# Reading a minibinder's interface with protein takeout

The surface of protein takeout that this binder covers has two parts: the long edge of a beta strand, and a neighboring helical face rich in leucine and phenylalanine. The binder, a miniprotein of 83 residues, lays its strands along that edge and its two helices across the face.

Target sequence: MPSSILFSVNLVVKHELIGEPVERDGHTYMRMRDYRVKFVPKRVLLHFSNLFNGDKRLGDQMNLFLNENSDLVFNELKESYEKSLSSVFQDVTNKIFNSVPMNKIFPEDE

Starting binder: HLYRISFEVEVKSPPKEYGPEDGDYKEHIEKFLEAAGKFQELVEKGKKEGKSEEEAIKEALEELRDELIEALKEFIEEWLKSN

Backbone model:
Amino acid sequence: MPSSILFSVNLVVKHELIGEPVERDGHTYMRMRDYRVKFVPKRVLLHFSNLFNGDKRLGDQMNLFLNENSDLVFNELKESYEKSLSSVFQDVTNKIFNSVPMNKIFPEDE
Amino acid sequence: HLYRISFEVEVKSPPKEYGPEDGDYKEHIEKFLEAAGKFQELVEKGKKEGKSEEEAIKEALEELRDELIEALKEFIEEWLKSN
Repeated sequence: MPSSILFSVNLVVKHELIGEPVERDGHTYMRMRDYRVKFVPKRVLLHFSNLFNGDKRLGDQMNLFLNENSDLVFNELKESYEKSLSSVFQDVTNKIFNSVPMNKIFPEDE
Repeated sequence: HLYRISFEVEVKSPPKEYGPEDGDYKEHIEKFLEAAGKFQELVEKGKKEGKSEEEAIKEALEELRDELIEALKEFIEEWLKSN
């Protein structure tokens, strides 16, 4: 069997929106001040199989090293993606919230 | 006053196997295999110098740490671009 990587990510994507009410033409609109996206990795697992012609000791040590660092690497890389998504979602939600009154967006919470 | 709205979405990536034939990942996997080969060579060298296997492994990982972490970063970056 050739070497291969088994990779699995379980993560929670947190969304936090901060908006302010703005009264306009007898309706209440929400202006989005901040949209924050955070990735919370719950499990980042990597398993490289068939390393070192099946030498289990060396393979286990390599995989241990990789998994000891996988969360740190993921957390280092995720920030740029979080920022990009936050900006996109803030833009999209603001366009919607500026065009649609709050009671049309959240009708049961009006 | 301000409205604060919070919600969470759980994303589960089922375990997936990536091999050298997976085009987007091929180069990254090959670089990792090269670093792994260097690791094996360094461990054997340390053992021939009289070091315990545990000490030889520790020293080999320390010497190759940056190369291994860079390969790991490249693989995870490719995954993030695809997901």

Every verdict on binding here comes from a prediction about the interface, and the structures too are computed, not measured. Each design makes one replacement in the parent, meaning the best binder so far. Replacements always refer to the binder, and target residues are identified as such.

1. Q: What does V9T do in the binder's first strand? A: The design ranks about level with the parent. Threonine keeps valine's backbone hydrogen bond to target V13 and adds a hydrogen bond to target H15. The two side chains are similar in shape, and the added bond brings no clear benefit in this design, so V9 stays.

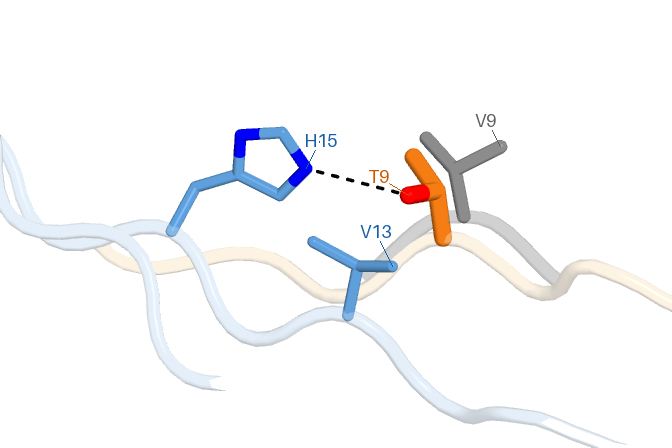
V9T beside target V13 and H15, with the old side chain in gray, the new one in orange and target residues in blue. Here and below, any dashes link polar atoms that lie close in one sampled model; the text goes by what most predictions agree on, which may be fewer bonds.

2. Q: How does F7L fare on the same strand? A: Predicted affinity hardly moves. Like phenylalanine, leucine pairs its backbone with target H15 and rests against that residue. A smaller nonpolar side chain seems able to do the ring's job, and the parent keeps F7.

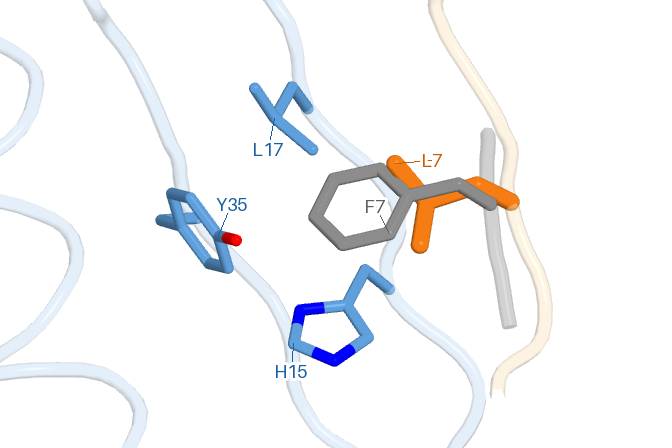
F7L with target H15, L17 and Y35.

3. Q: What happens with L61E, in the second helix? A: The ranking is essentially unchanged, and L61 remains. Glutamate lies against target F65, as leucine does, perhaps using the carbon atoms below its charged tip. Elsewhere, contact with target L46 passes from binder F75 to binder L72.

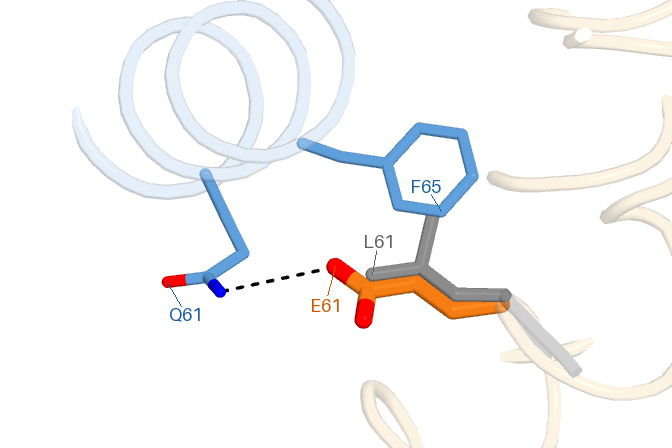
L61E near target Q61 and F65.

4. Q: Does Q40L, in the first helix, change the prediction? A: It is computed to be neutral and is not kept. Either side chain touches F52 in a target loop. Binder L72 gains contact with target S70, while binder V43 loses target L58 and binder E53 approaches the like-charged target D55. A greasier neighbor for the target's ring yields no net gain.

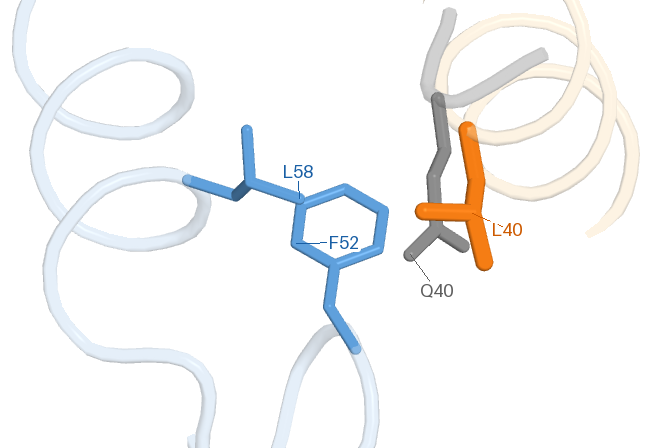
Q40L alongside target F52 and L58.

5. Q: What about L2E, in the loop at the binder's N-terminus? A: By the model, binding is about as likely as before. Leucine touches target I18, E20 and R33. Glutamate keeps the isoleucine contact, leaves target E20 and forms a salt bridge with target R33. The trade appears even, and L2 is retained.

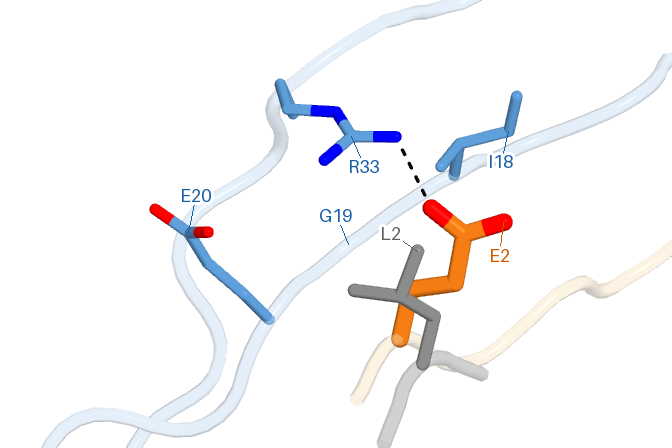
L2E among target I18, G19, E20 and R33.

6. Q: How does the second helix take L68W? A: This design ranks lower and is dropped. Leucine sits against target M62 and F65, and tryptophan also reaches target L66. However, binder F32 and F39 both lose target M62, with F32 picking up target I5. The bulky ring probably crowds a nonpolar cluster that leucine already fits.

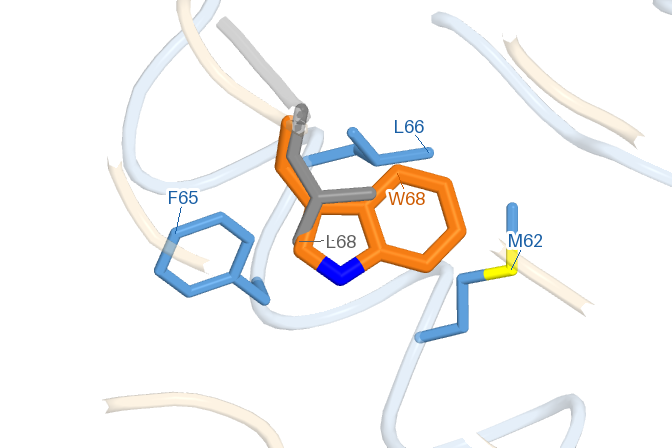
L68W with target M62, F65 and L66.

7. Q: What follows from V11K, in the first strand? A: Predicted affinity increases, and this design becomes the parent. Lysine makes the same backbone hydrogen bond to target L11 as valine, and binder S13 loses its packing against target V9. No new salt bridge appears, and the contacts do not explain the gain.

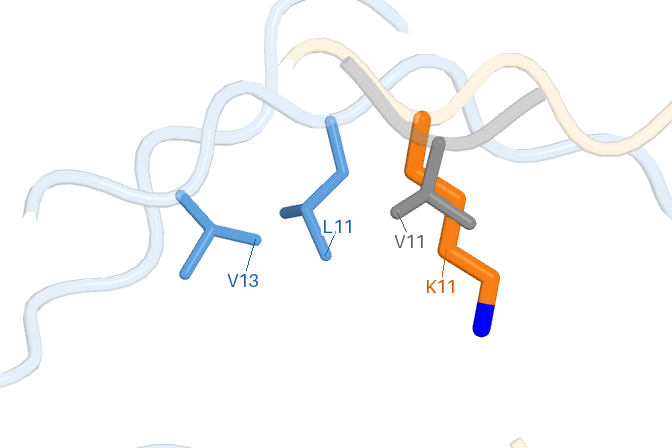
V11K next to target L11 and V13.

8. Q: And L72K, in the second helix? A: The replacement is computed to be unfavorable, so L72 stays. Leucine nestles against target L66, N69 and V73. Lysine touches target L46, L66 and V73 and hydrogen bonds to the backbone of target L66 and E68. Binder K73 gains a salt bridge with target E76, but binder I69, K73 and I76 lose their packing on target N69, V73 and F74, respectively. Accommodating a charge here likely disturbs the fit between the helices.

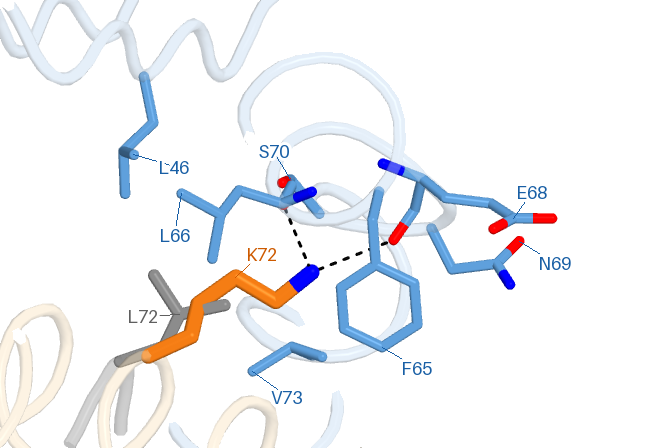
L72K amid target L46, F65, L66, E68, N69, S70 and V73.

9. Q: What does F39Y do in the first helix? A: It ranks alongside the parent, which stays in place. Tyrosine preserves the contacts with target F52, L58 and M62 and adds a hydrogen bond to the backbone of target L58. Meanwhile binder F32 trades target M62 for I5, binder L33 leaves target S3, and binder E53 nears target D55. These shifts may offset the new bond.

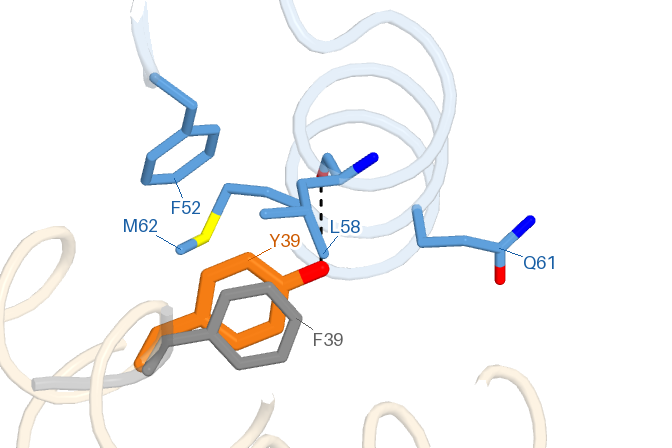
F39Y with target F52, L58, Q61 and M62.

10. Q: How does S6R fare in the first strand? A: Predicted affinity holds steady, and the replacement is not adopted. Serine only grazes target H15 and E16, whereas arginine lies along that glutamate and forms a salt bridge with it. Such pairs often earn little when water competes for both charges, which may be the case here.

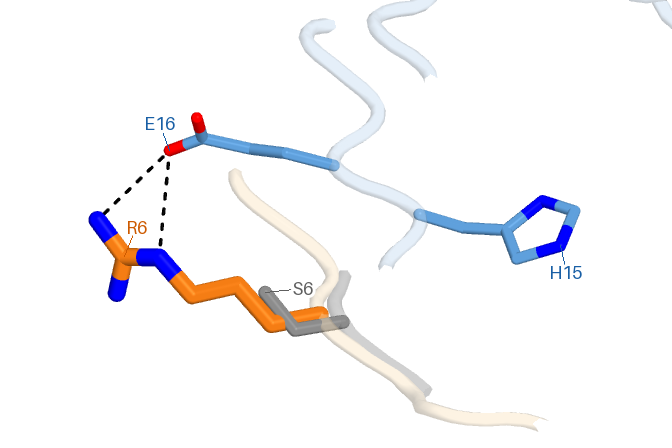
S6R beside target H15 and E16.

11. Q: What comes of P14Q, in the loop between the binder's strands? A: The model finds it neither more nor less likely to bind. Proline brushes target F7 and S8, and glutamine brushes only the former. Binder S13 exchanges a hydrogen bond with target S8 for one to the backbone of target V9. Neither side chain at position 14 engages the target much, and P14 remains.

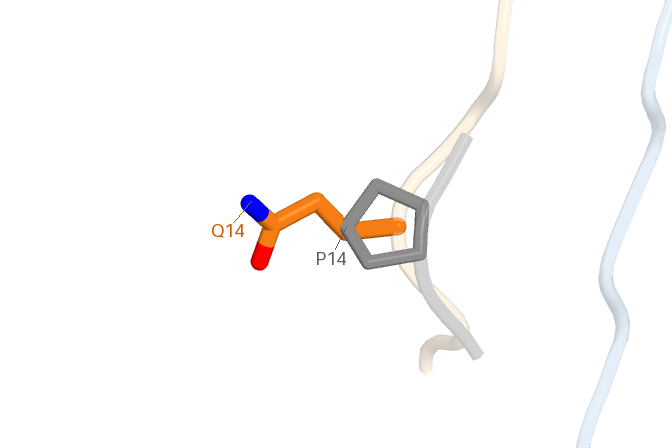
P14Q, with no target residue near enough to be drawn.

12. Q: Does Q40K, in the first helix, shift the ranking? A: Not appreciably, so Q40 is kept. Lysine meets target F52 just as glutamine does. Together with Q40L, this suggests that the ring accepts a short run of carbon atoms whether the side chain ends in a polar, nonpolar or positive group.

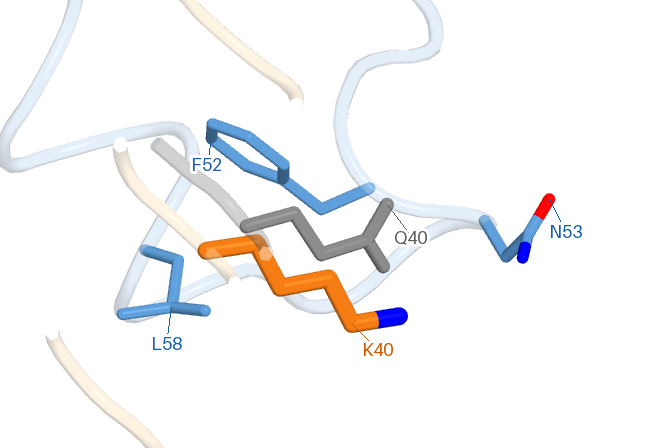
Q40K near target F52, N53 and L58.

13. Q: What is the effect of S6M, in the first strand? A: The computed result is a tie, leaving S6 in place. Methionine settles against target E16, which serine scarcely reaches. As with arginine, extending toward this glutamate seems to add little.

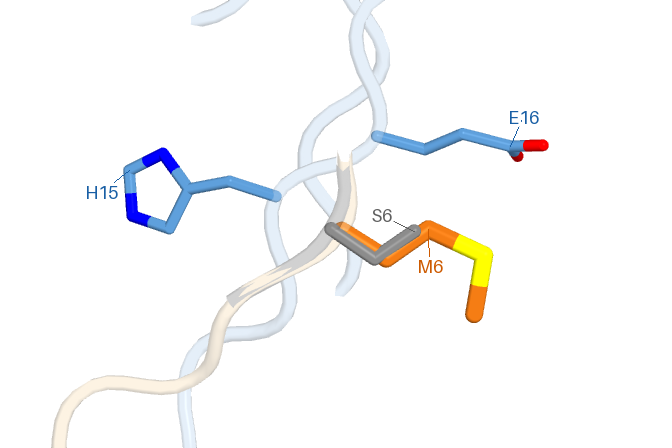
S6M with target H15 and E16.

14. Q: What does V9T do in the parent that carries K11? A: The design ranks higher and becomes the new parent. Threonine retains the backbone bond to target V13, and both hydrogen bonds to and presses against target H15. Binder H1, K11 and S13 also gain packing with target P21, L11 and V9, respectively. Design 1 has the histidine hydrogen bond too, so the benefit may come from a closer fit along the strand. A neutral replacement can behave differently once a nearby residue changes.

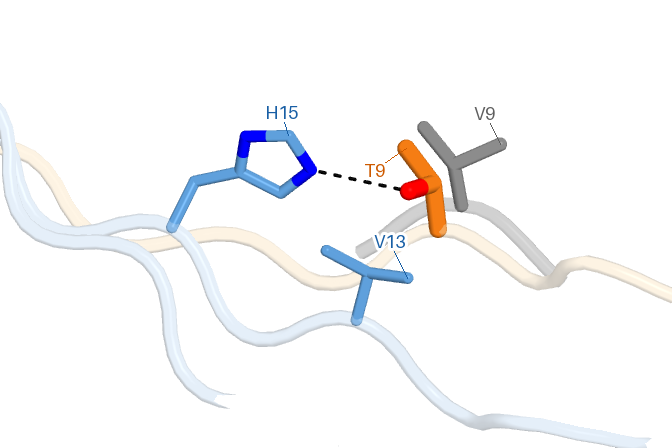
V9T next to target V13 and H15.

15. Q: How does L80M fare, near the end of the second helix? A: It is computed to be favorable and is carried forward. Methionine touches the same target residues as leucine: F74, L77 and Y81. Binder W79 now also contacts target Y81, the backbone of binder N83 hydrogen bonds to that tyrosine, and binder E10 gains a hydrogen bond to target N10. A flexible, unbranched side chain may let the helix end settle more closely into this aromatic patch.

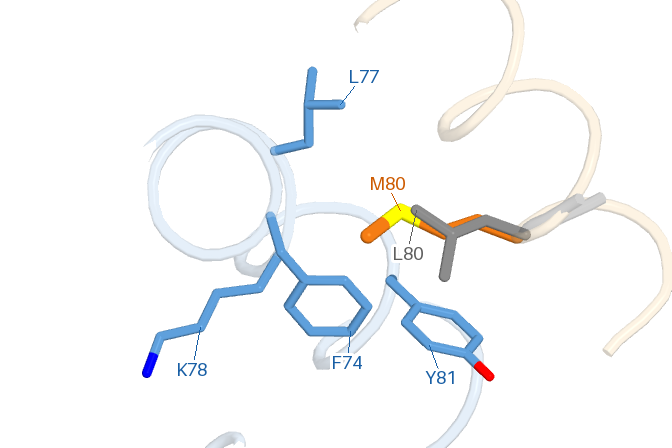
L80M among target F74, L77, K78 and Y81.

16. Q: What happens with F7K, in the first strand? A: Predicted affinity decreases, and F7 stays. Lysine keeps the backbone bond to target H15 but gives up the ring's packing against target H15 and L17. Binder T9 loses its hold on that histidine, and binder E10 loses its bond to target N10. New contacts from binder I5 to target L17 and binder S13 to target S8 apparently fail to compensate. Since leucine is tolerated in design 2, nonpolar packing probably matters more than aromaticity.

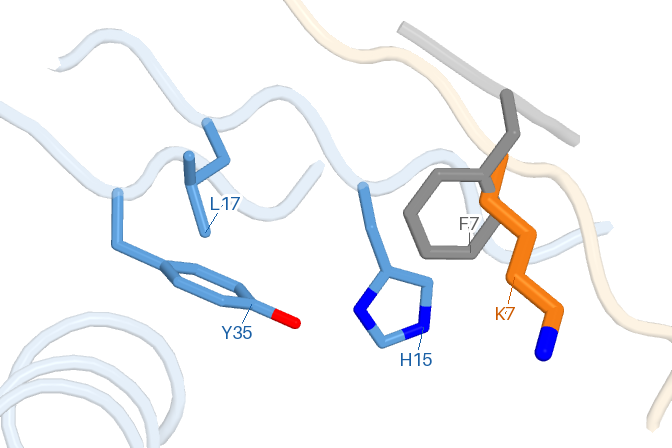
F7K with target H15, L17 and Y35.

17. Q: What does L2R do in the N-terminal loop? A: The design ranks much like the parent, which is retained. Arginine gives up leucine's contacts with target I18 and E20 and puts its positive charge near target R33. With glutamate also neutral here, the position seems largely indifferent to charge.

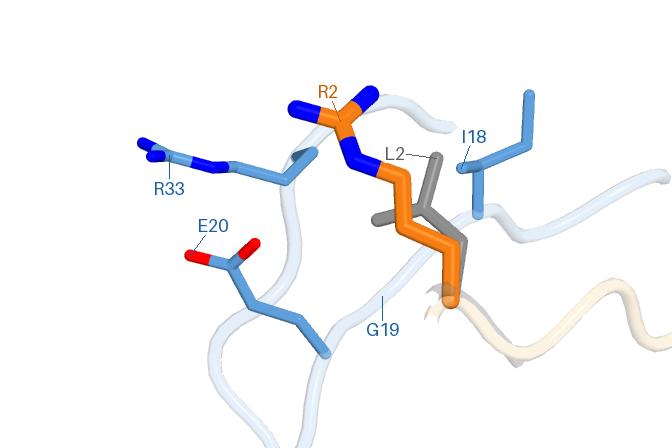
L2R beside target I18, G19, E20 and R33.

18. Q: How about Y3F, at the start of the first strand? A: Modelled binding is about the same, and Y3 remains. Phenylalanine keeps the backbone bond to target G19 and the contacts with target P21 and M102, losing only target M30. The hydroxyl appears dispensable while the ring is present.

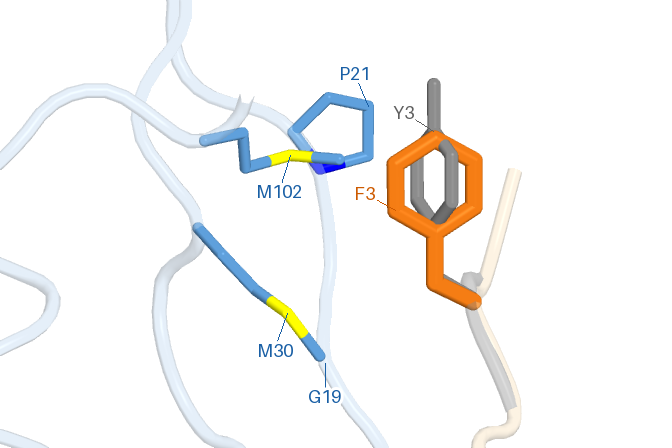
Y3F with target G19, P21, M30 and M102.

19. Q: What follows from H1S, at the binder's N-terminus? A: Predicted affinity is little changed, so H1 is kept. Histidine skims target E20 and P21, and serine has similarly faint contact with these and target G19. The tip of the chain probably contributes little either way.

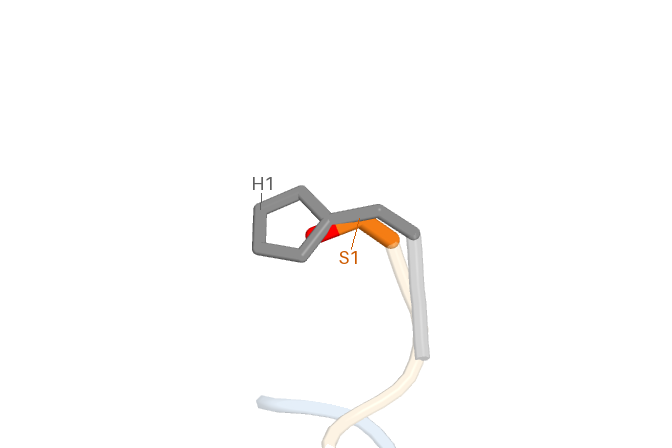
H1S, with no target residue close enough to appear.

The best binder overall is design 15, which carries V11K, V9T and L80M. It ranks far higher than the starting binder, and its interface is predicted with confidence.

Final binder: HLYRISFETEKKSPPKEYGPEDGDYKEHIEKFLEAAGKFQELVEKGKKEGKSEEEAIKEALEELRDELIEALKEFIEEWMKSN

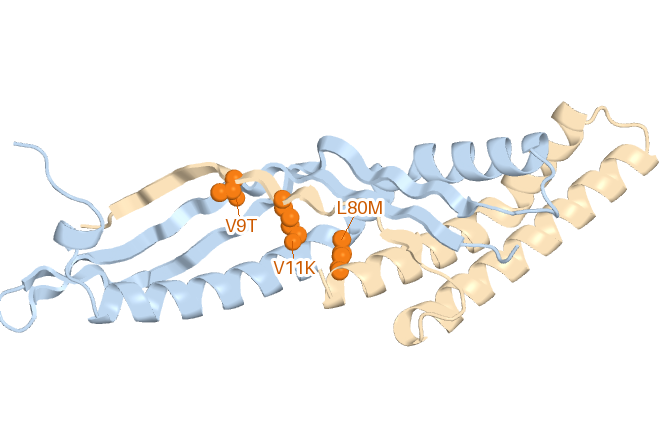
The whole final complex, with the target in pale blue, the binder in pale orange and the side chains that differ from the start as orange spheres.

Along the target's strand edge, the predictions favor a continuous partner. Binder positions 3, 5, 7, 9, 11, 13, 16 and 18 pair their backbones with the target between I5 and G19. Position 3 accepts tyrosine or phenylalanine, and position 7 prefers a nonpolar side chain beside target H15 and L17. Lysine is favored at 11, for reasons the contacts leave unclear, and threonine is favored at 9 once that lysine is present.

On the helical face, the predictions favor nonpolar side chains of fitting size. Binder F32, F39 and L68 gather around target M62, and binder L72 lies against target V73. Binder F75, I76 and W79 cover target F7, though these positions are untested. At binder position 80, methionine is preferred to leucine against target F74, L77 and Y81.

The choices to avoid, by the model, are tryptophan's bulk at binder position 68 and lysine's charge at 7 or 72. The replacements tried at binder positions 1, 2, 6, 14, 40 and 61 make little difference, even when they add a salt bridge. Overall, the predictions favor a binder that keeps its strand closely paired and its nonpolar clusters intact.